Substitutions in a minibinder against a Herbaspirillum helix-turn-helix regulator

The target is a helix-turn-helix transcriptional regulator from Herbaspirillum.

Target sequence: MPLRPAIAVDPRYRALDAEQEKMVLDYIEAHLQDNIMVATLAMMCQLSSSCFSRVFKASTGYTLCQWMLRQRLARARTLLADPRLSVVDVAVAVGFHDQSHFLRQFKRVAGMTVQEWRQRAAA

Starting 69-residue minibinder: MSLFEFFLDNDDIPYEEAFRLLRSYGREAKRTGDKSLRNDVTDAYLVLFDRYPTPERLKELRKFIKEFR

Here is the predicted structure of the unmutated complex.
Amino acid sequence: MPLRPAIAVDPRYRALDAEQEKMVLDYIEAHLQDNIMVATLAMMCQLSSSCFSRVFKASTGYTLCQWMLRQRLARARTLLADPRLSVVDVAVAVGFHDQSHFLRQFKRVAGMTVQEWRQRAAA
Amino acid sequence: MSLFEFFLDNDDIPYEEAFRLLRSYGREAKRTGDKSLRNDVTDAYLVLFDRYPTPERLKELRKFIKEFR
């Protein structure tokens, strides 16, 4: 799935238009540390929550949860380069509510632990 | 497919249905001492919470974590 740039368009699964997509993705990036309600994003696009979820996946290739996880972990990798920030500080700053969950997902996606990642950045 | 991956990929399952399913797996993990399943259930629950993060559901999340630690 990640290797496909886009889902084939089905009239029932229209993608967000370019303006809607930019607006939604910018909002998500600006609020990654917050609890983002699906209803808020749907309202921005004048869609129901269920319709938004389908259209978002058609537009990005990812569910909203997948997208948010990817963005949070990408920001975490950037923040971990700053030796002044603790691992807990980074997890909270990117919107994780549980440190153990953060550590597991970071390892799964990055292929190494947070600790290993920081050690490479310090070298 | 883990429960975490299932809920990450399937964002249209109603909260109450997903919650009941995860509690069932949480009880199984506790009964068997299966730490891998416990972590999977916890990770899946955090995905579910992140989808619909209301104050009421935060209370349910806290109860879940306490119950199945």

All structures and outcomes here come from computation, and none from experiment.

Trial 1 makes the binder substitutions T42->Y and D43->T. The variant is predicted to bind far less tightly than the start, which remains the working design. In binder helix 3, T42 only grazes target R104, whereas D43 forms a salt bridge with it and hydrogen bonds with target H101 and Q105. The variant cannot be placed reliably on the target. Losing the carboxylate is a likely cause, though the bulky tyrosine may contribute.

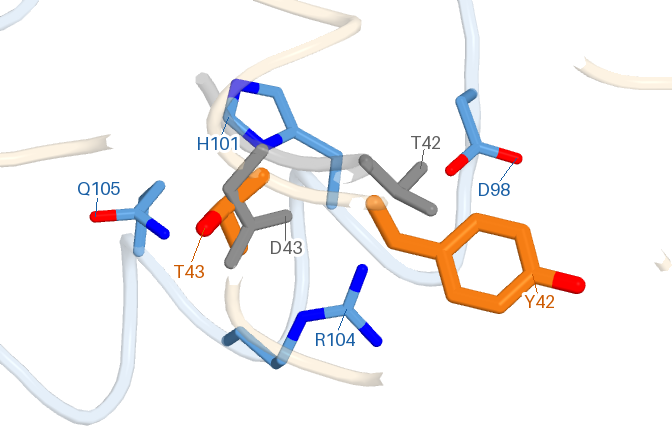
T42->Y and D43->T are overlaid on the earlier pose, with old side chains gray, new ones orange and target D98, H101, R104 and Q105 blue. Throughout, dashed lines are the polar contacts of just the one model drawn; the discussion ignores those that don't recur across predictions.

Trial 2 pairs F4->I with D11->P. According to the structural model, the pair greatly decreases binding. F4, in binder helix 1, lies against target H101, Q105 and R108, and the binder's loop residue D11 rests on target T63. The new contacts are unknown, but isoleucine lacks the broad aromatic face and proline restricts the backbone, so either could be responsible.

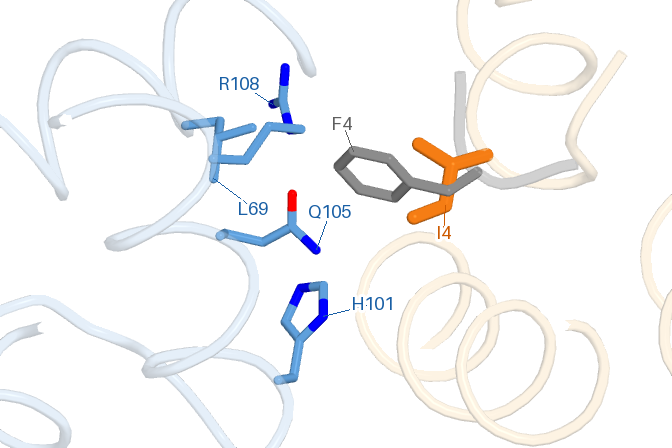
F4->I is overlaid on the earlier pose near target L69, H101, Q105 and R108.

Trial 3 combines F4->I and D43->M. Relative to the working design, they are predicted to make a much poorer binder. Both original side chains meet target H101 and Q105, so this patch loses an aromatic partner and a hydrogen-bond acceptor together. That may explain why no dependable complex emerges.

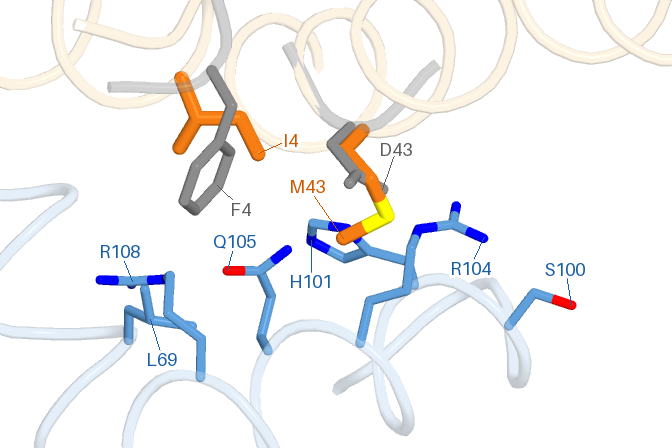
F4->I and D43->M are overlaid on the earlier pose near target H101, R104, Q105 and R108.

Trial 4 introduces F4->E and D11->S. Modelled with the target, the variant is seemingly a far weaker binder, with no well-defined placement. Glutamate could in principle pair with target R108, but it offers little of the nonpolar surface of binder F4. Serine also shortens the side chain beside target T63, and the two effects cannot be separated.

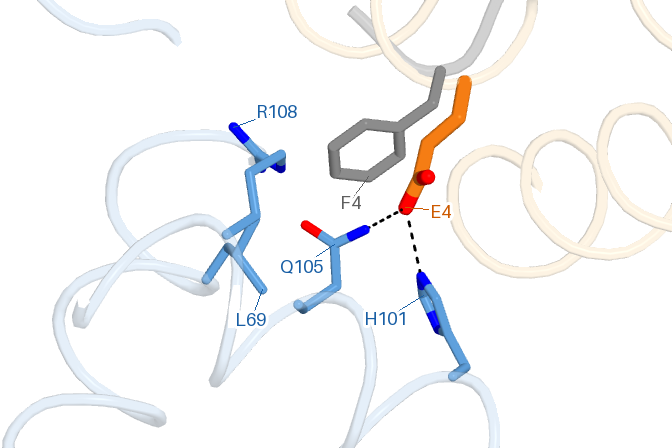
F4->E is shown with target L69, H101, Q105 and R108.

Trial 5 makes D43->L and L46->E. This variant is expected to bind much less tightly than the working design. Leucine cannot supply the polar bonds of binder D43. L46, also in helix 3, leans on target D98 and H101, where a glutamate might be repelled by the aspartate. Both explanations rest on the old contacts, since the new geometry is uncertain.

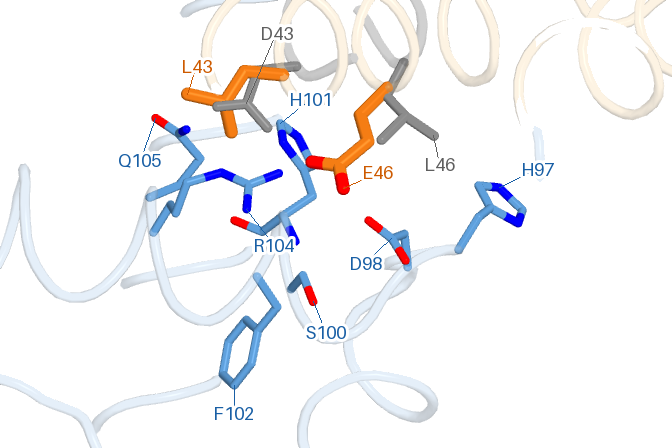
D43->L and L46->E are overlaid on the earlier pose near target D98, H101, R104 and Q105.

Trial 6 tests D9->R alone. In the model, this substitution sharply decreases binding. D9, in binder helix 1, forms a hydrogen bond with target Q66. A longer, oppositely charged side chain may disrupt a bond that this version of the binder relies on, but there is no trustworthy complex to confirm it.

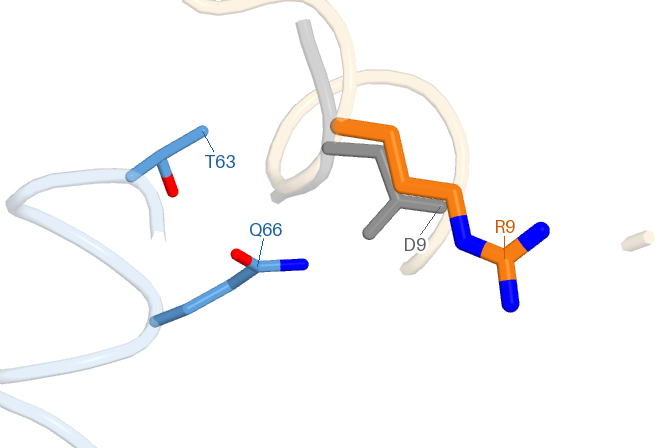
D9->R is overlaid on the earlier pose near target T63 and Q66.

Trial 7 pairs L8->F with P14->D. Against the working design, the prediction is a far poorer binder. L8, in binder helix 1, nestles among target C65, Q66 and L69 and shares a backbone hydrogen bond with target T63, while the binder's loop residue P14 has no lasting contact. The variant's position is unresolved. Phenylalanine may be too large for the site, or removing proline may loosen the loop.

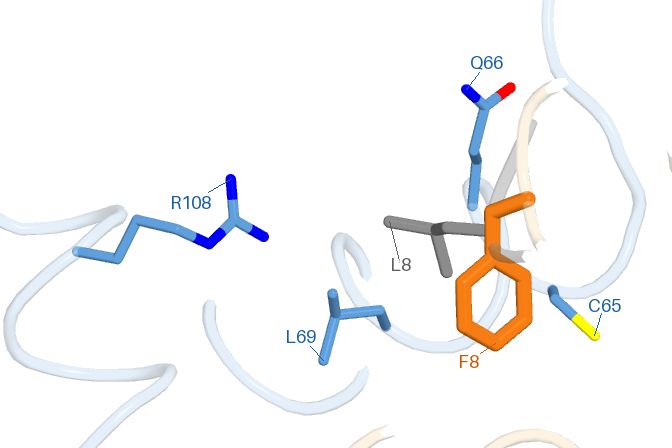
L8->F is overlaid on the earlier pose near target C65, Q66 and L69.

Trial 8 combines N39->W and P53->S. The modelled variant appears to be a much weaker binder. N39, in binder helix 3, lies along target R104, and P53, in the following loop, touches target N35 and M37. With no reliable structure to inspect, crowding by tryptophan and a poor match between serine and the target's methionine are both plausible.

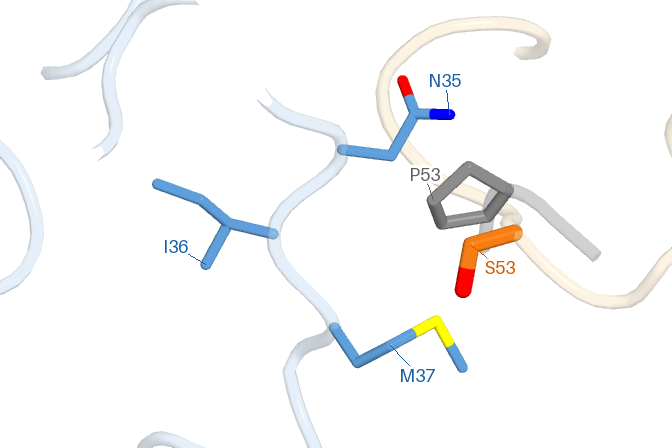
P53->S is overlaid on the earlier pose near target N35, I36 and M37.

Trial 9 introduces F4->V and L46->I. The result is predicted to bind far less tightly than the working design, and its contacts cannot be assigned. Both substitutions keep nonpolar side chains at positions that meet target H101, so hydrophobicity alone seems insufficient. Valine has less reach than phenylalanine, and both new residues branch near the backbone, which suits helices less well.

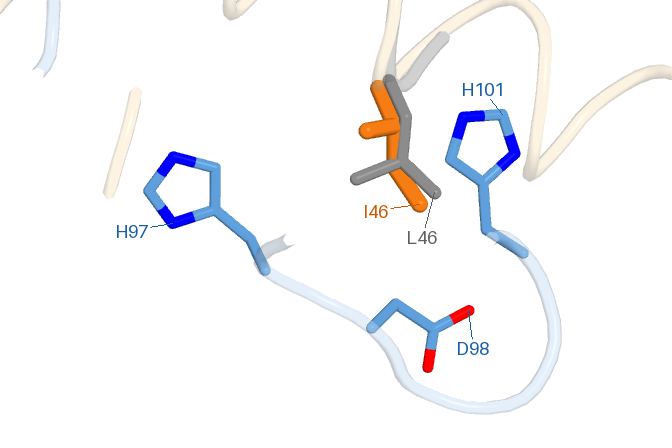
L46->I is overlaid on the earlier pose near target H97, D98 and H101.

Trial 10 tests D11->H alone. According to the structural model, it greatly decreases binding, leaving no credible arrangement of the complex. The only steady contact of binder D11 is with target T63, which hardly explains so large a loss. The small size or negative charge of aspartate may matter to the loop.

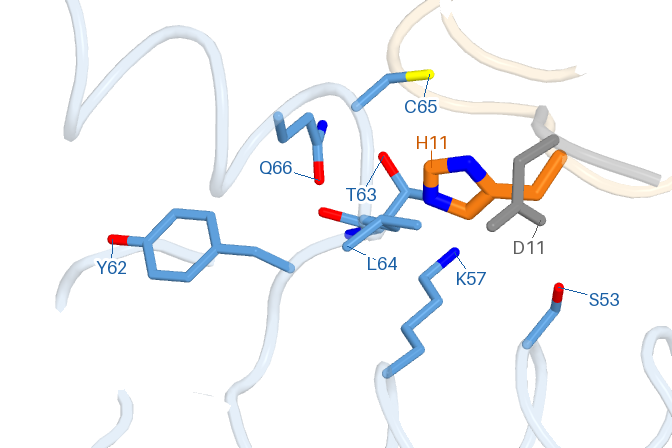
D11->H is overlaid on the earlier pose near target S53, K57 and T63.

Trial 11 makes D43->E and F49->D. Relative to the working design, the pair gives a much poorer predicted binder, whose placement is uncertain. Glutamate keeps the charge of binder D43, but its extra length may misalign the bonds to target H101, R104 and Q105. The other substitution removes a helix 3 ring that rests against target H97, so length alone cannot be blamed.

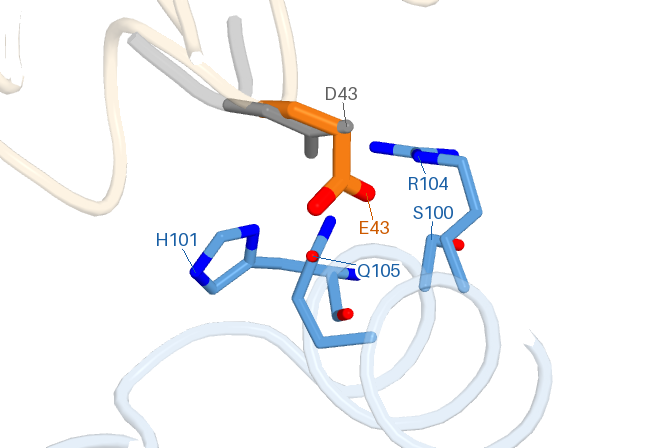
D43->E is overlaid on the earlier pose near target H101, R104 and Q105.

Trial 12 tests D50->M alone. Modelled in complex with the target, the variant is seemingly a far stronger binder, and it becomes the working design. D50, in binder helix 3, forms a salt bridge with target R72. Methionine gives that up and settles against target C65 and M68, while binder F4 gains a contact with target L69. Covering this sulfur-containing, nonpolar patch is probably worth more than an ion pair that competes with water.

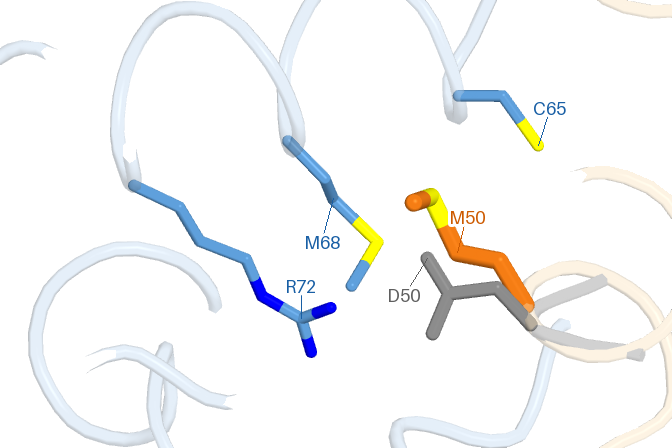
D50->M is shown with target C65, M68 and R72.

Trial 13 pairs D9->R with L46->Y. The variant is predicted to bind more tightly than the working design, and both substitutions are carried forward. Binder position 9 exchanges its hydrogen bond to target Q66 for a backbone hydrogen bond with target K57. Tyrosine keeps the leucine's contacts with target D98 and H101 and extends to H97, although binder I65 loses touch with target D98. A ring with a polar tip plausibly suits this histidine-rich surface.

D9->R alone fares very badly in trial 6, so its effect seems to depend on context. Binder M50 or Y46 may make the old bond dispensable, and the arginine is not shown to help by itself.

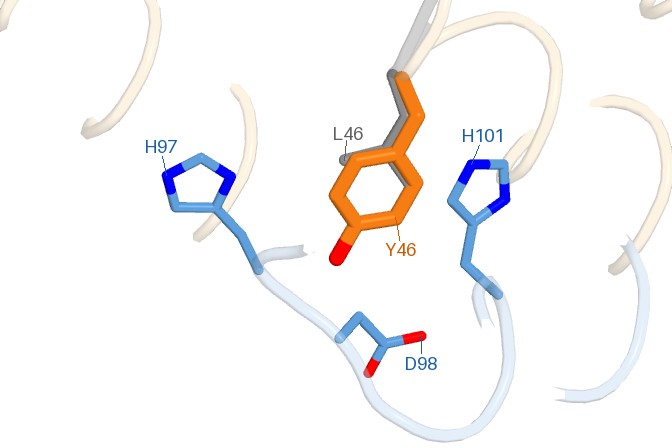
L46->Y is shown with target H97, D98 and H101.

Trial 14 combines V47->W and P53->Y. The model indicates that they greatly decrease binding. V47, in binder helix 3, touches target C65, as do binder L8 and M50, and binder P53 sits against target N35 and M37. Either large ring could hold the surfaces apart, though the variant's geometry is too uncertain to show a clash.

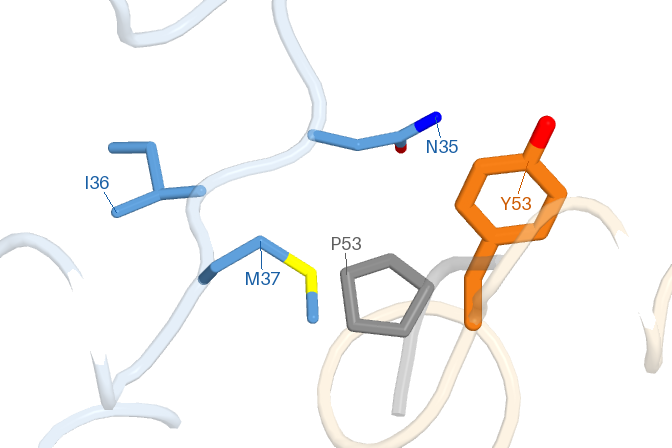
P53->Y is overlaid on the earlier pose near target N35, I36 and M37.

Trial 15 introduces F4->Q and D43->E. Compared with the working design, this is expected to be a far poorer binder. Binder F4 now lies against target L69, Q105 and R108, and binder D43 retains its salt bridge and hydrogen bonds. No convincing complex forms, suggesting that even with M50 and Y46 the binder cannot absorb both a lost ring and a lengthened acid.

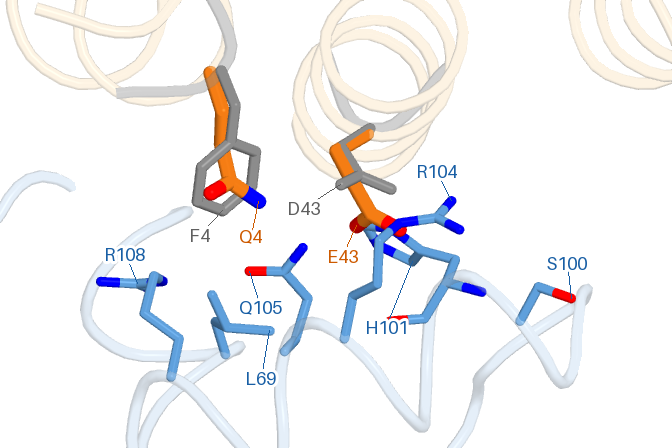
F4->Q and D43->E are overlaid on the earlier pose near target L69, H101, R104, Q105 and R108.

Trial 16 tests R69->L at the binder's C terminus. The modelled variant seems about the same as a binder, and the working design keeps arginine. Neither side chain holds a steady contact with the target, which fits the neutral result. Binder F49 gains a backbone hydrogen bond with target N35, without evident benefit.

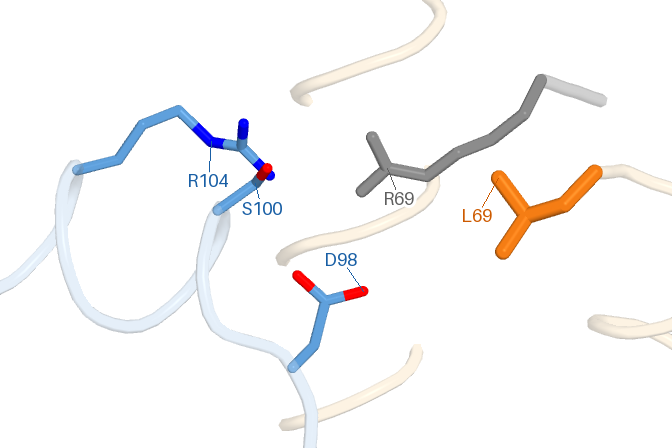
R69->L is shown with target D98, S100 and R104.

Trial 17 makes D11->S. Taken alone, this substitution is predicted to leave the binder attached less tightly than the working design, and it is dropped. The binder's aspartate rests against target T63, whereas serine only brushes target S53 and T63. The shorter, neutral side chain probably gives this loop less purchase on the target.

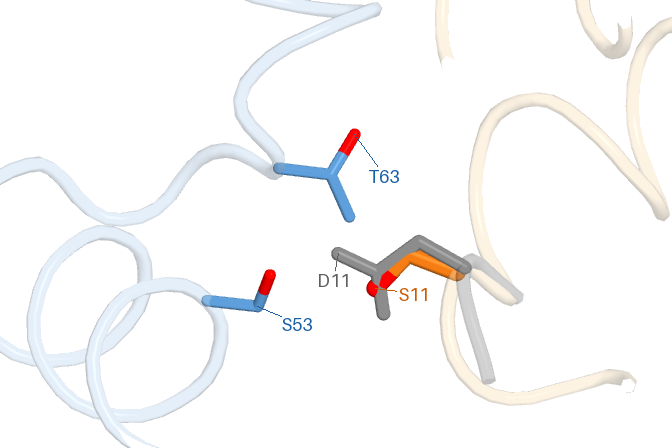
D11->S is shown with target S53 and T63.

Trial 18 pairs D43->A with Y46->N. According to the structural model, they decrease binding severely, and the binder has no clear position. Alanine cannot bond through its side chain to target H101, R104 or Q105, and asparagine is probably too small to span target H97, D98 and H101 as tyrosine does. Either loss could account for the result.

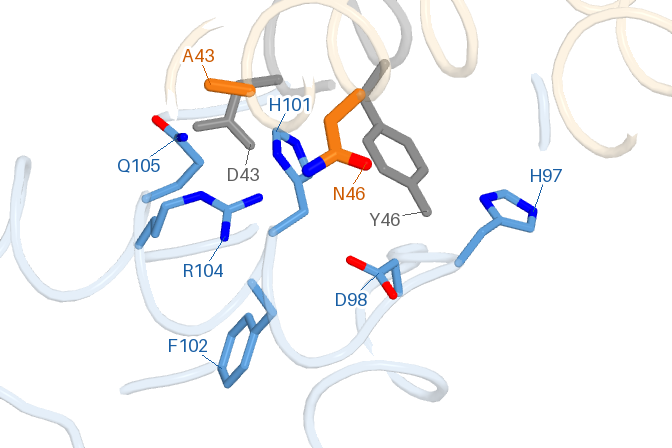
D43->A and Y46->N are overlaid on the earlier pose near target H97, D98, H101, R104 and Q105.

Trial 19 combines T42->I and P53->V. Relative to the working design, they make a better predicted binder, and both are kept. Isoleucine, like threonine, only skims target R104, and adds a light touch on target D98. Valine meets target N35 and M37 just as proline does. These similar contacts do not explain the gain or assign it to either substitution, though a better nonpolar fit or a less constrained loop is possible.

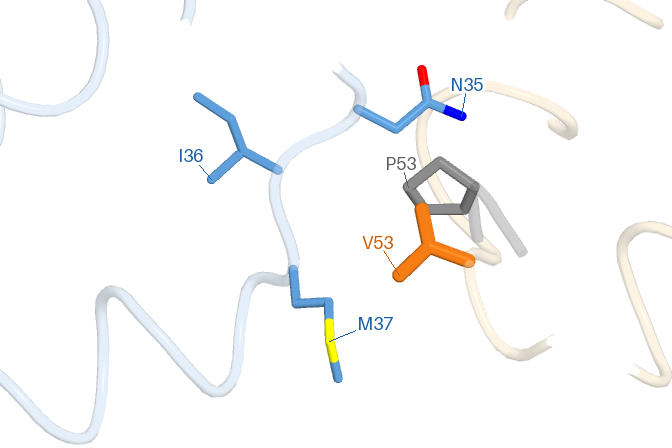
P53->V is shown with target N35, I36 and M37.

The best design of the series carries D9->R, T42->I, L46->Y, D50->M and P53->V. Its interface is modelled with confidence, and it is predicted to bind far better than the start.

Final sequence: MSLFEFFLRNDDIPYEEAFRLLRSYGREAKRTGDKSLRNDVIDAYYVLFMRYVTPERLKELRKFIKEFR

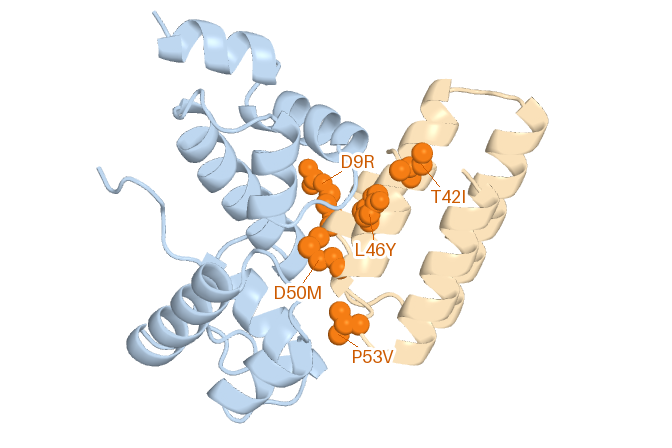
The whole final complex shows the target in pale blue and the binder in pale orange, with side chains that differ from the start as orange spheres.

The predictions favor a binder that covers the target's C65, M68 and L69 with nonpolar side chains of moderate size. Methionine in place of aspartate at binder position 50 is the only gain traced to a single substitution. Binder L8, V47 and R51 also surround target C65, and the variants with an aromatic ring at 8 or 47 fare badly, each alongside another change.

Along the target's H97 to R108 stretch, the predictions favor phenylalanine at binder position 4, aspartate at 43 and aromatic rings at 46 and 49. Binder D43 bonds to target H101, R104 and Q105, and in the final model binder N39 adds a hydrogen bond to that arginine. Every variant replacing F4 or D43 does far worse, even with glutamate at 43, although neither position is ever changed alone.

At the edges, the models prefer aspartate at binder position 11, where histidine and serine each weaken predicted binding on their own. Position 53 appears to suit a compact nonpolar residue beside target M37. R9 and I42 are supported only in combination with other substitutions. Binder R69 forms a salt bridge with target D98 in the final model, but its earlier replacement makes little difference. Overall, the predictions argue against shrinking the aromatic contacts, disturbing binder D11 or D43, returning an acid to position 50, or adding bulky rings around target C65.